# Tuning a nanobody against imidazoleglycerol-phosphate dehydratase

The binder covers a surface of beta strands and neighboring loops on imidazoleglycerol-phosphate dehydratase from Candidatus Vidania fulgoroideae. Aromatic, aliphatic and charged side chains lie side by side there.

Target sequence: MKKDFYLERKTLESNIKIRINTSHHTHFIKINSGIKAFDHMLYQTAYHGNISIKVNCIGDLMVDTHHTIEDTGIVIGKLLKKIFHYKKTRFTSAYVAMDEALTRIVVDISGRSFFNYNLKDSNSDINGISINKTIEFLKALVRQAQITLHLSNYGSNNHHIIESIFKCLGIIIKKSLKLKRKFNYSTKYD

Starting nanobody (VHH) sequence: QVQLQESGGGLVQAGGSLRLSCAASGRTFSLELMGWFRKAPGKEREFVAAILLSDGITYYADSVKGRFAFSRDNAKNTVYLQMNSLKPEDTAVYYCVAFRRPSESDSPDSPLDYWGQGTQVTVSS

Predicted structure:
């Protein structure tokens, strides 16, 4: 079973390198997209997905963070298509509550790209991430991974909404592959 | 294919209690989550409480934590919301919701959720 997946995507505007490792013995999450809030969200996906990930985005950050987020979605989607070849289950759901918000993501690893969502549009952009940029990320991811994805969110705080989505994505990956919890040792020495 | 029937709403004084129930009938074997949402006039529908049917994990909105208690009767596919220490701000129509897992026979547009017709809770001061 293949456990290490790497893709580099080079365009005129950016160079994006992503490595994903699904082994429960591998313990790295190193994300440098140039967008701190987006790094935090991808961290949630990796942590809750029980995967190791390295993301490095080099290029055109000063022009538009929208391109970086969308292109990262393309690369992650392409990697997920390869990773889901090893799926243990075709149908998966995940639920995350964050205070007033409840998010559900349901995935069918169908070989067909379809994205359904009920998010309200919001251009409110705090620290480089927004509802609209998250929608564009998911559109790119779903298209490249060739999955059917349903997203339902019932919340009002944009941070809670966005973070719960990325946590759900992690749980979907973990459940689809039945990935074991990664062991972390305590660094507290007394 | 799933019908949800709420009951237990009504008028109550602030500080009082109500118990809502929601019974699911029909093809209930595919349900993954049952819960409660509420809608007050002029507000968006908001999450109140839910339970994952596979492992019994419960979730509560912060505004109701410690005052509302979610429980279920697995044999009857019925969930309950015990609402204590009610406030005027809890006044809303309360909707039961059930979410099902998708199946291979679903089209991309197939709905995955079922909603009750709602029961009115009114808390007077």

All structures here are computed, and each effect on binding is a judgment drawn from the modelled interface rather than a measurement. Numbering runs sequentially along each chain, without an antibody numbering scheme.

At the start, the binder's CDR1 and CDR2 meet target Y95, its framework covers target L102 and Y154, and its CDR3 reaches across target F91, V106 and F114. Each step mutates the working design, meaning the best one so far.

## Step 1: P108->D

Would you expect P108->D to loosen the binder's hold on the target?

Prediction: No, it tightens it.

In CDR3, proline rests against target F114 and makes a backbone hydrogen bond to target H150. Aspartate keeps both, adding a salt bridge to target R112 and a hydrogen bond to target T148. These partners apparently outweigh the nearby negative charge of the target's own D108. Elsewhere, binder E32 gains a salt bridge to target R104, while binder E104 loses one to target R90. The mutation is kept.

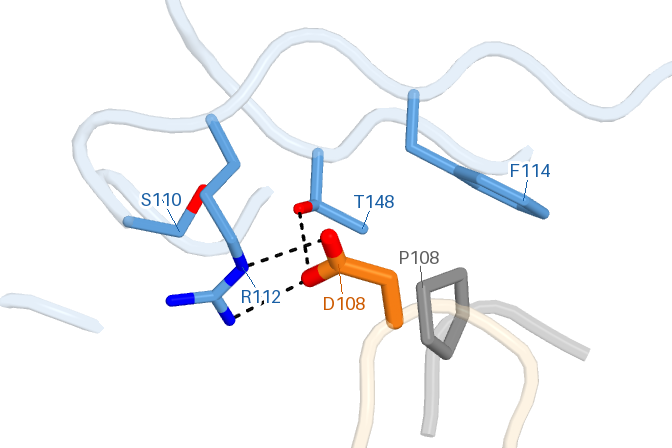
P108->D beside target S110, R112, F114 and T148, with the old side chain gray, the new one orange and target residues blue. Dashes in these pictures mark polar contacts in a single prediction; the text follows the consensus of the predictions, so the two can differ.

## Step 2: D109->S

How, does D109->S change binding?

Prediction: It boosts binding.

This CDR3 aspartate lies against target F114, whereas serine only grazes it, and binder E32 loses its bridge to target R104. The contacts do not explain the gain, though removing a charge beside a hydrophobic ring may lower the cost of shedding water. Serine carries forward.

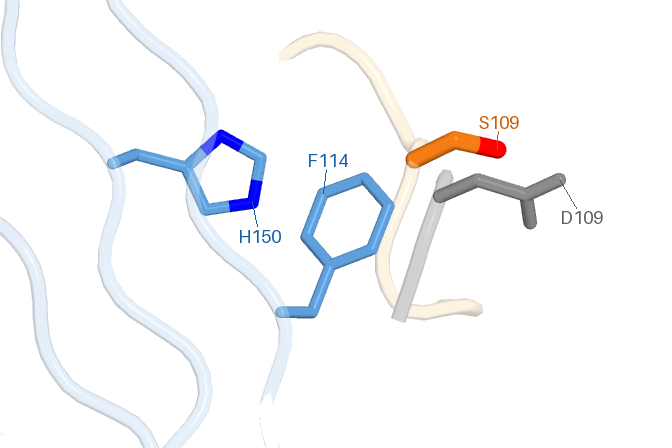
D109->S near target F114 and H150.

## Step 3: Y59->K/F99->R/S103->D/L112->V

Should Y59->K/F99->R/S103->D/L112->V be considered a downgrade from the working design?

Prediction: Yes, a severe downgrade.

The variant cannot be placed reliably on the target and is dropped. Beforehand, CDR2 Y59 contacts target A97. In CDR3, F99 covers target Y95, R104 and Y154, S103 skims target F91, and L112 meets target R104, V106 and H150. Putting an arginine beside target R104 could cause repulsion, but no single mutation can be blamed.

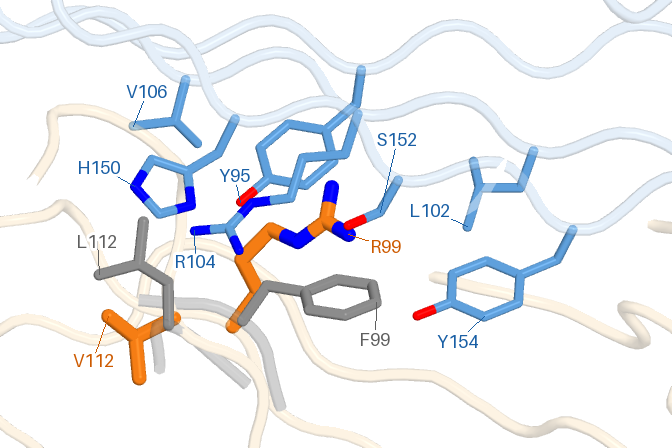
F99->R/L112->V laid onto the earlier pose, with target Y95, R104, V106, H150 and Y154.

## Step 4: F99->S/P102->G/E104->L/D108->P

What's the binding verdict on F99->S/P102->G/E104->L/D108->P?

Prediction: Unfavorable, with much weaker binding.

These CDR3 mutations remove the ring against target Y95, the proline against target F91 and V106, the glutamate along target F91, and the charge paired with target R112. No dependable pose emerges, plausibly because several supports go at once. The set is discarded.

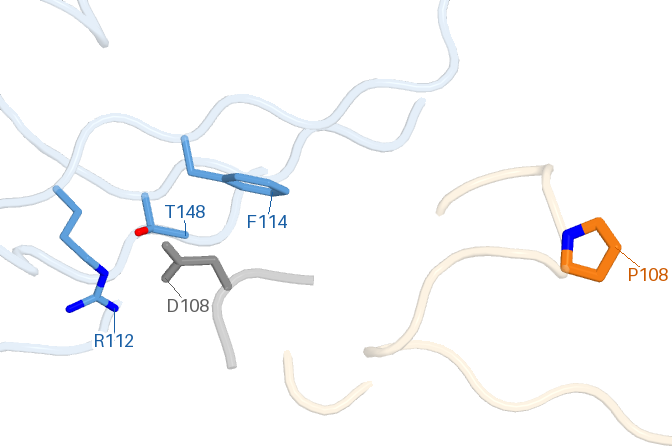
D108->P overlaid on the earlier pose, beside target R112, F114 and T148.

## Step 5: L52->I/D108->S/L112->F/D113->P

Would you expect L52->I/D108->S/L112->F/D113->P to loosen the hold?

Prediction: Yes, it loosens greatly.

In the working design, CDR2 L52 leans on target Y95. In CDR3, D108 pairs with target R112, L112 fits against target V106 and H150, and D113 brushes target R104 and Y154. Lost charge, added bulk or a constrained backbone could each hurt, but the variant's placement is too uncertain to tell. None is kept.

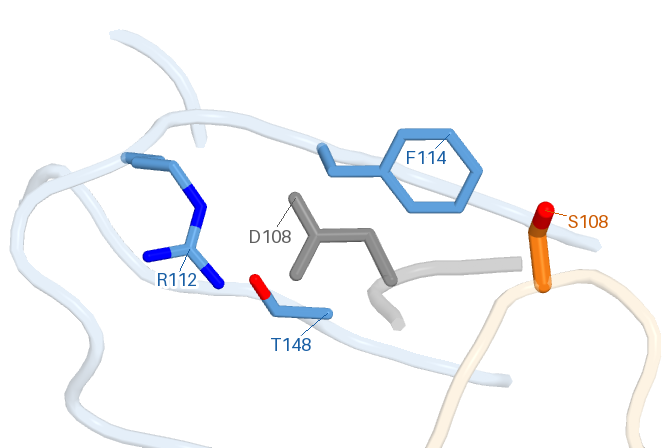
D108->S superimposed on the earlier pose, with target R112, F114 and T148.

## Step 6: R101->L

How does R101->L change binding to the target?

Prediction: It strengthens binding.

The CDR3 arginine hardly reaches target R104, which shares its charge. Leucine instead settles against target F91, T92 and S93. A hydrophobic side chain probably suits the aromatic ring and threonine methyl of this patch. L101 joins the working design.

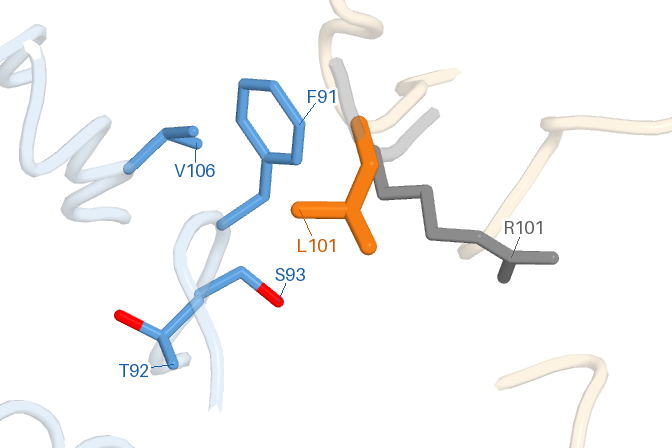
R101->L with target F91, T92, S93 and V106.

## Step 7: P102->V

Is P102->V a downgrade from the working design?

Prediction: Yes, a large one.

Proline in CDR3 touches both target F91 and V106, but valine keeps only V106. Neighboring binder L101 also loses target F91 and T92, suggesting that proline's rigid ring positions this stretch of the loop. New contacts elsewhere, including a hydrogen bond from binder D113 to target Y154, do not compensate. Proline stays.

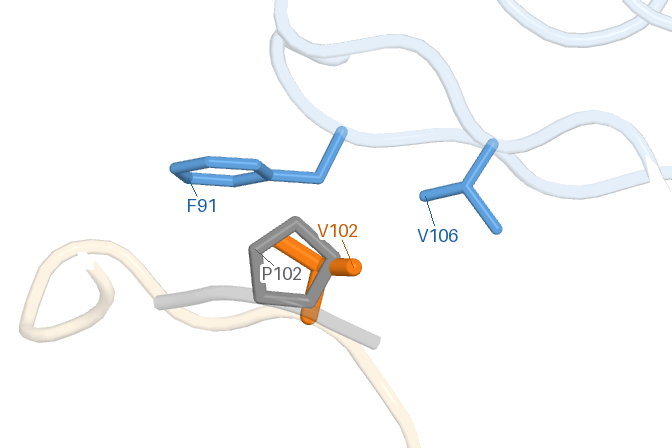
P102->V beside target F91 and V106.

## Step 8: S110->Q

What's the verdict on S110->Q?

Prediction: Unfavorable, with weaker binding.

At this CDR3 position, serine and glutamine both make only glancing contact with target H150, so the contacts leave the loss unexplained. The binder keeps serine.

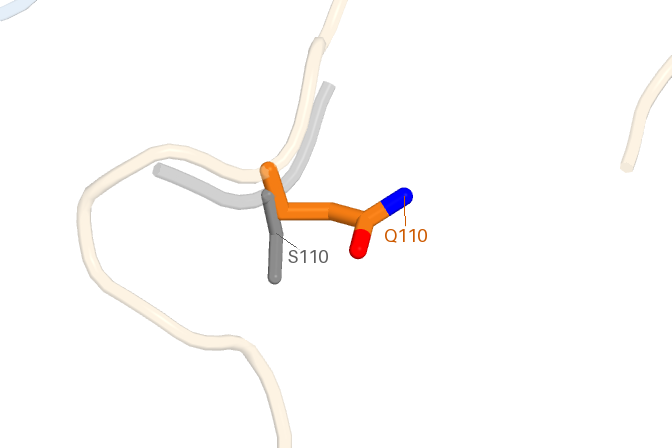
S110->Q, with no target residue close enough to be drawn.

## Step 9: E104->D

Would you expect E104->D to loosen the binder's grip?

Prediction: No, the grip is about the same.

In the current working design, CDR3 E104 again forms a salt bridge with target R90, and it lies along target F91. The shorter aspartate keeps the bridge and gives up the ring contact, which therefore seems dispensable. Glutamate remains in the working design.

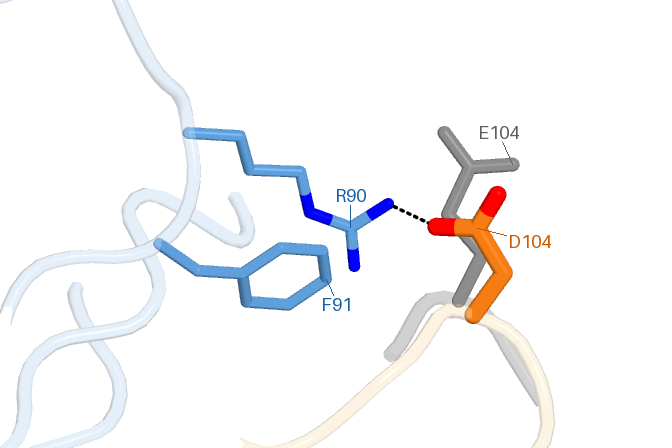
E104->D near target R90 and F91.

## Step 10: Y59->T

Briefly, what does Y59->T do to binding?

Prediction: It leaves binding roughly as is.

The CDR2 tyrosine rests on target A97, which the smaller threonine scarcely reaches. Meanwhile, binder framework E46 gains contact with target E100. Either the ring contributes little or the two changes offset each other. The working design is unchanged.

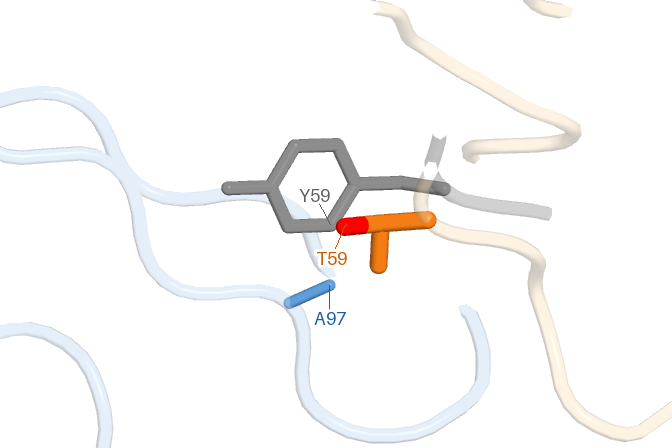
Y59->T beside target A97.

## Step 11: L52->G/Y59->T/E104->D/S109->T

Should L52->G/Y59->T/E104->D/S109->T count as a downgrade?

Prediction: No, an upgrade.

In CDR2, G52 and T59 retain only light contact with the patch at target Y95 and A97. In CDR3, D104 keeps the bridge to target R90 but leaves target F91, and T109 sits against target F114, as serine by now also does.

Elsewhere, binder E32 trades target Y95 for a salt bridge with target R104, binder E46 meets target E100, and binder D113 hydrogen-bonds to target Y154. Smaller CDR2 side chains may let the binder settle differently. Y59->T and E104->D are each neutral alone, and the gain cannot be assigned to any one mutation. All four carry forward.

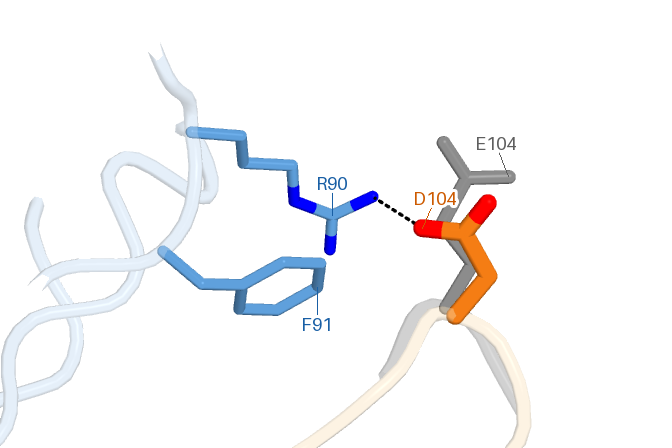
E104->D, one of this step's mutations, with target R90 and F91.

## Step 12: D108->P

What's the binding verdict on D108->P alone?

Prediction: Unfavorable, as binding weakens.

Restoring proline in CDR3 preserves the contact with target F114 and the backbone bond to target H150, but forfeits the links to target R112 and T148. Binder L101 also slips off target F91. This supports the reading that aspartate's polar partners matter, and aspartate stays.

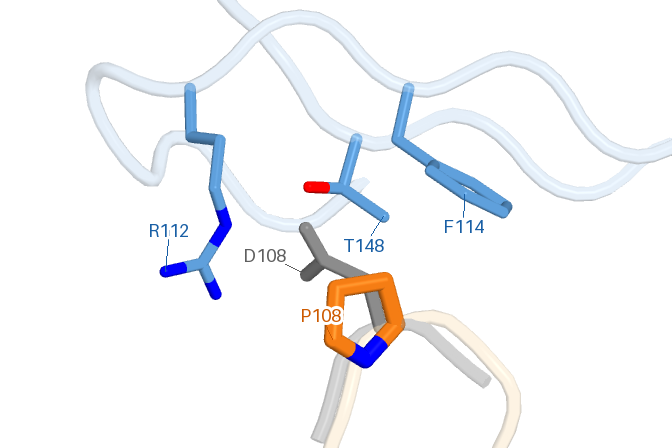
D108->P with target R112, F114 and T148.

## Step 13: E32->T/L33->S/T59->L/F99->Q

Would you expect E32->T/L33->S/T59->L/F99->Q to loosen the hold?

Prediction: Yes, drastically.

Before the change, CDR1 E32 bonds to target S93 and R104, and its neighbor L33 contacts target Y95. CDR2 T59 grazes target Y95 and A97, while CDR3 F99 lies against target R104. The variant has no trustworthy pose and is set aside. Losing a charge pair along with hydrophobic packing is a plausible cause, though the effects cannot be separated.

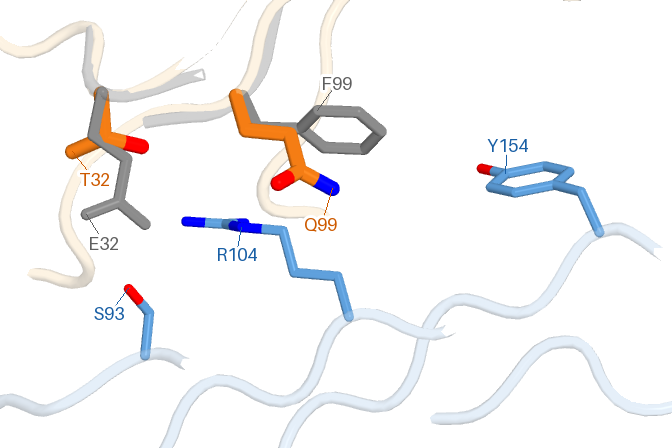
E32->T/F99->Q laid onto the earlier pose, with target S93, R104 and Y154.

## Step 14: T109->I

How does T109->I alter binding?

Prediction: It erodes binding sharply.

Both CDR3 side chains contact target F114, and the only contact lost is between binder E46 and target E100. That hardly explains so large a drop. Since serine and threonine both appear in improved designs, the position may prefer something small, polar and uncharged. Threonine is retained.

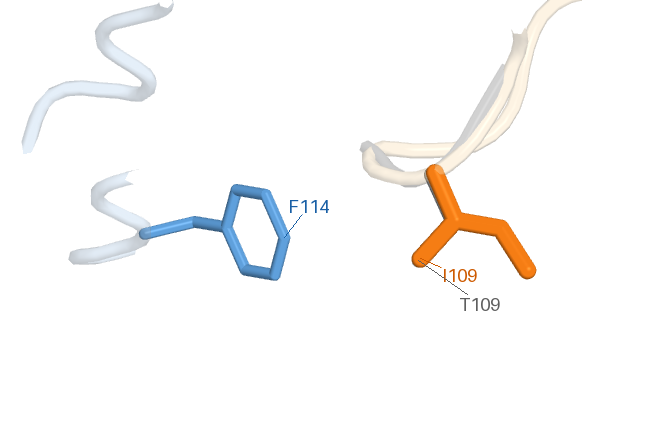
T109->I beside target F114.

## Step 15: D108->S

Is D108->S, on its own, a downgrade?

Prediction: Yes, a major downgrade.

Serine still touches target F114, but this CDR3 position loses its salt bridge to target R112 and its hydrogen bonds to target T148 and H150. Proline at least preserves the backbone bond to target H150, which may be why it costs less. Aspartate again stays.

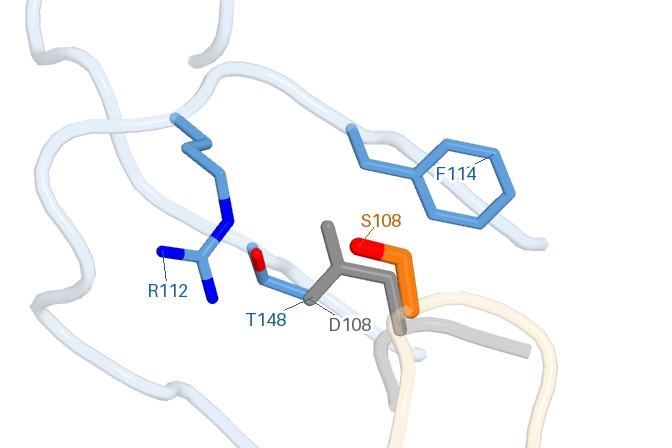
D108->S near target R112, F114 and T148.

## Step 16: P102->A

What's the verdict on P102->A?

Prediction: Unfavorable, with far weaker binding.

With alanine replacing the CDR3 proline against target F91 and V106, the binder can no longer be placed with confidence. Both a smaller and a branched substitute fare badly, which points to proline's shape and backbone restraint. The mutation is dropped.

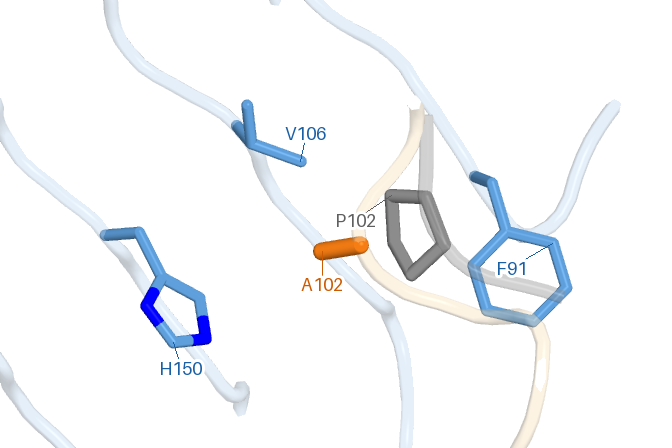
P102->A overlaid on the earlier pose, with target F91, V106 and H150.

## Step 17: R100->D

Would you expect R100->D to loosen the binder's hold?

Prediction: Yes, by a wide margin.

CDR3 R100 makes a backbone hydrogen bond to target R104. Aspartate might look like a natural partner for that target arginine, yet the variant finds no reliable pose. A backbone contact does not explain this, and the binder's arginine may instead support the loop's shape. It stays.

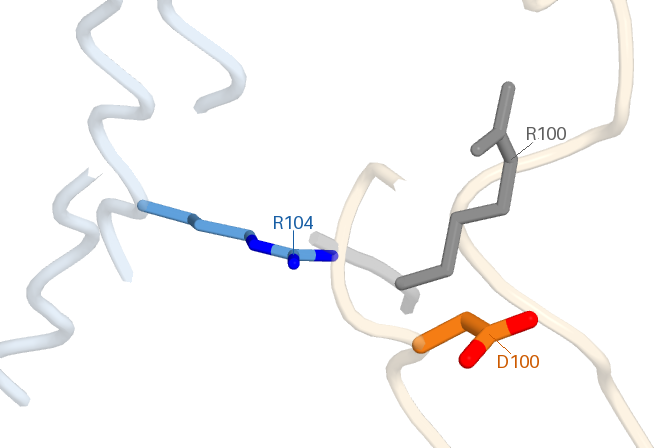
R100->D beside target R104.

## The resulting design

The best design is the one from step 11, carrying L52->G/Y59->T/R101->L/E104->D/P108->D/D109->T. It is predicted to bind far better than the starting nanobody, and its interface is modelled with confidence.

Final sequence: QVQLQESGGGLVQAGGSLRLSCAASGRTFSLELMGWFRKAPGKEREFVAAIGLSDGITTYADSVKGRFAFSRDNAKNTVYLQMNSLKPEDTAVYYCVAFRLPSDSDSDTSPLDYWGQGTQVTVSS

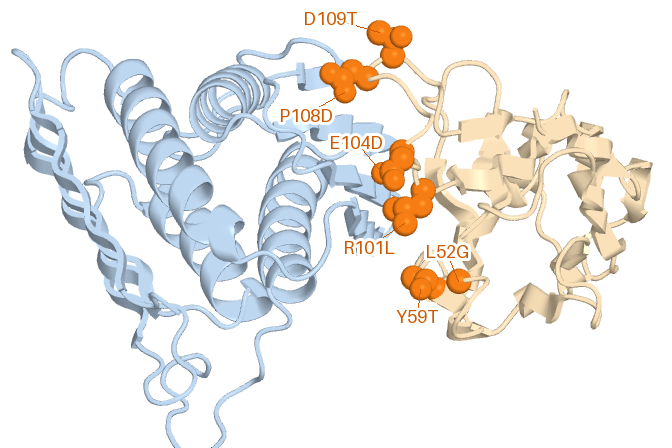
The whole final complex, with the target pale blue, the binder pale orange and side chains that differ from the start as orange spheres.

## What this target wants from a binder

The predictions favor an interface carried largely by CDR3. The clearest preferences are aspartate at binder 108 for target R112 and T148, leucine at binder 101 for target F91, T92 and S93, and proline at binder 102 against target F91 and V106. They also favor keeping binder R100 and S110, with a small hydroxyl side chain at binder 109. Either acidic residue at binder 104 can pair with target R90.

Other contacts persist but are not tested singly. Binder E32 offers an acid to target S93 and R104. Binder L33, F99 and L112 provide hydrophobic packing, and framework aromatics F37, F47 and W115 cover target L102 and Y154. Small side chains are accommodated at binder 52 and 59.

On the binder, the predictions argue against replacing P102 or D108, placing aspartate at 100 or 109, and introducing isoleucine at 109 or glutamine at 110. They also disfavor combinations that disturb F99 or L112 along with other interface residues.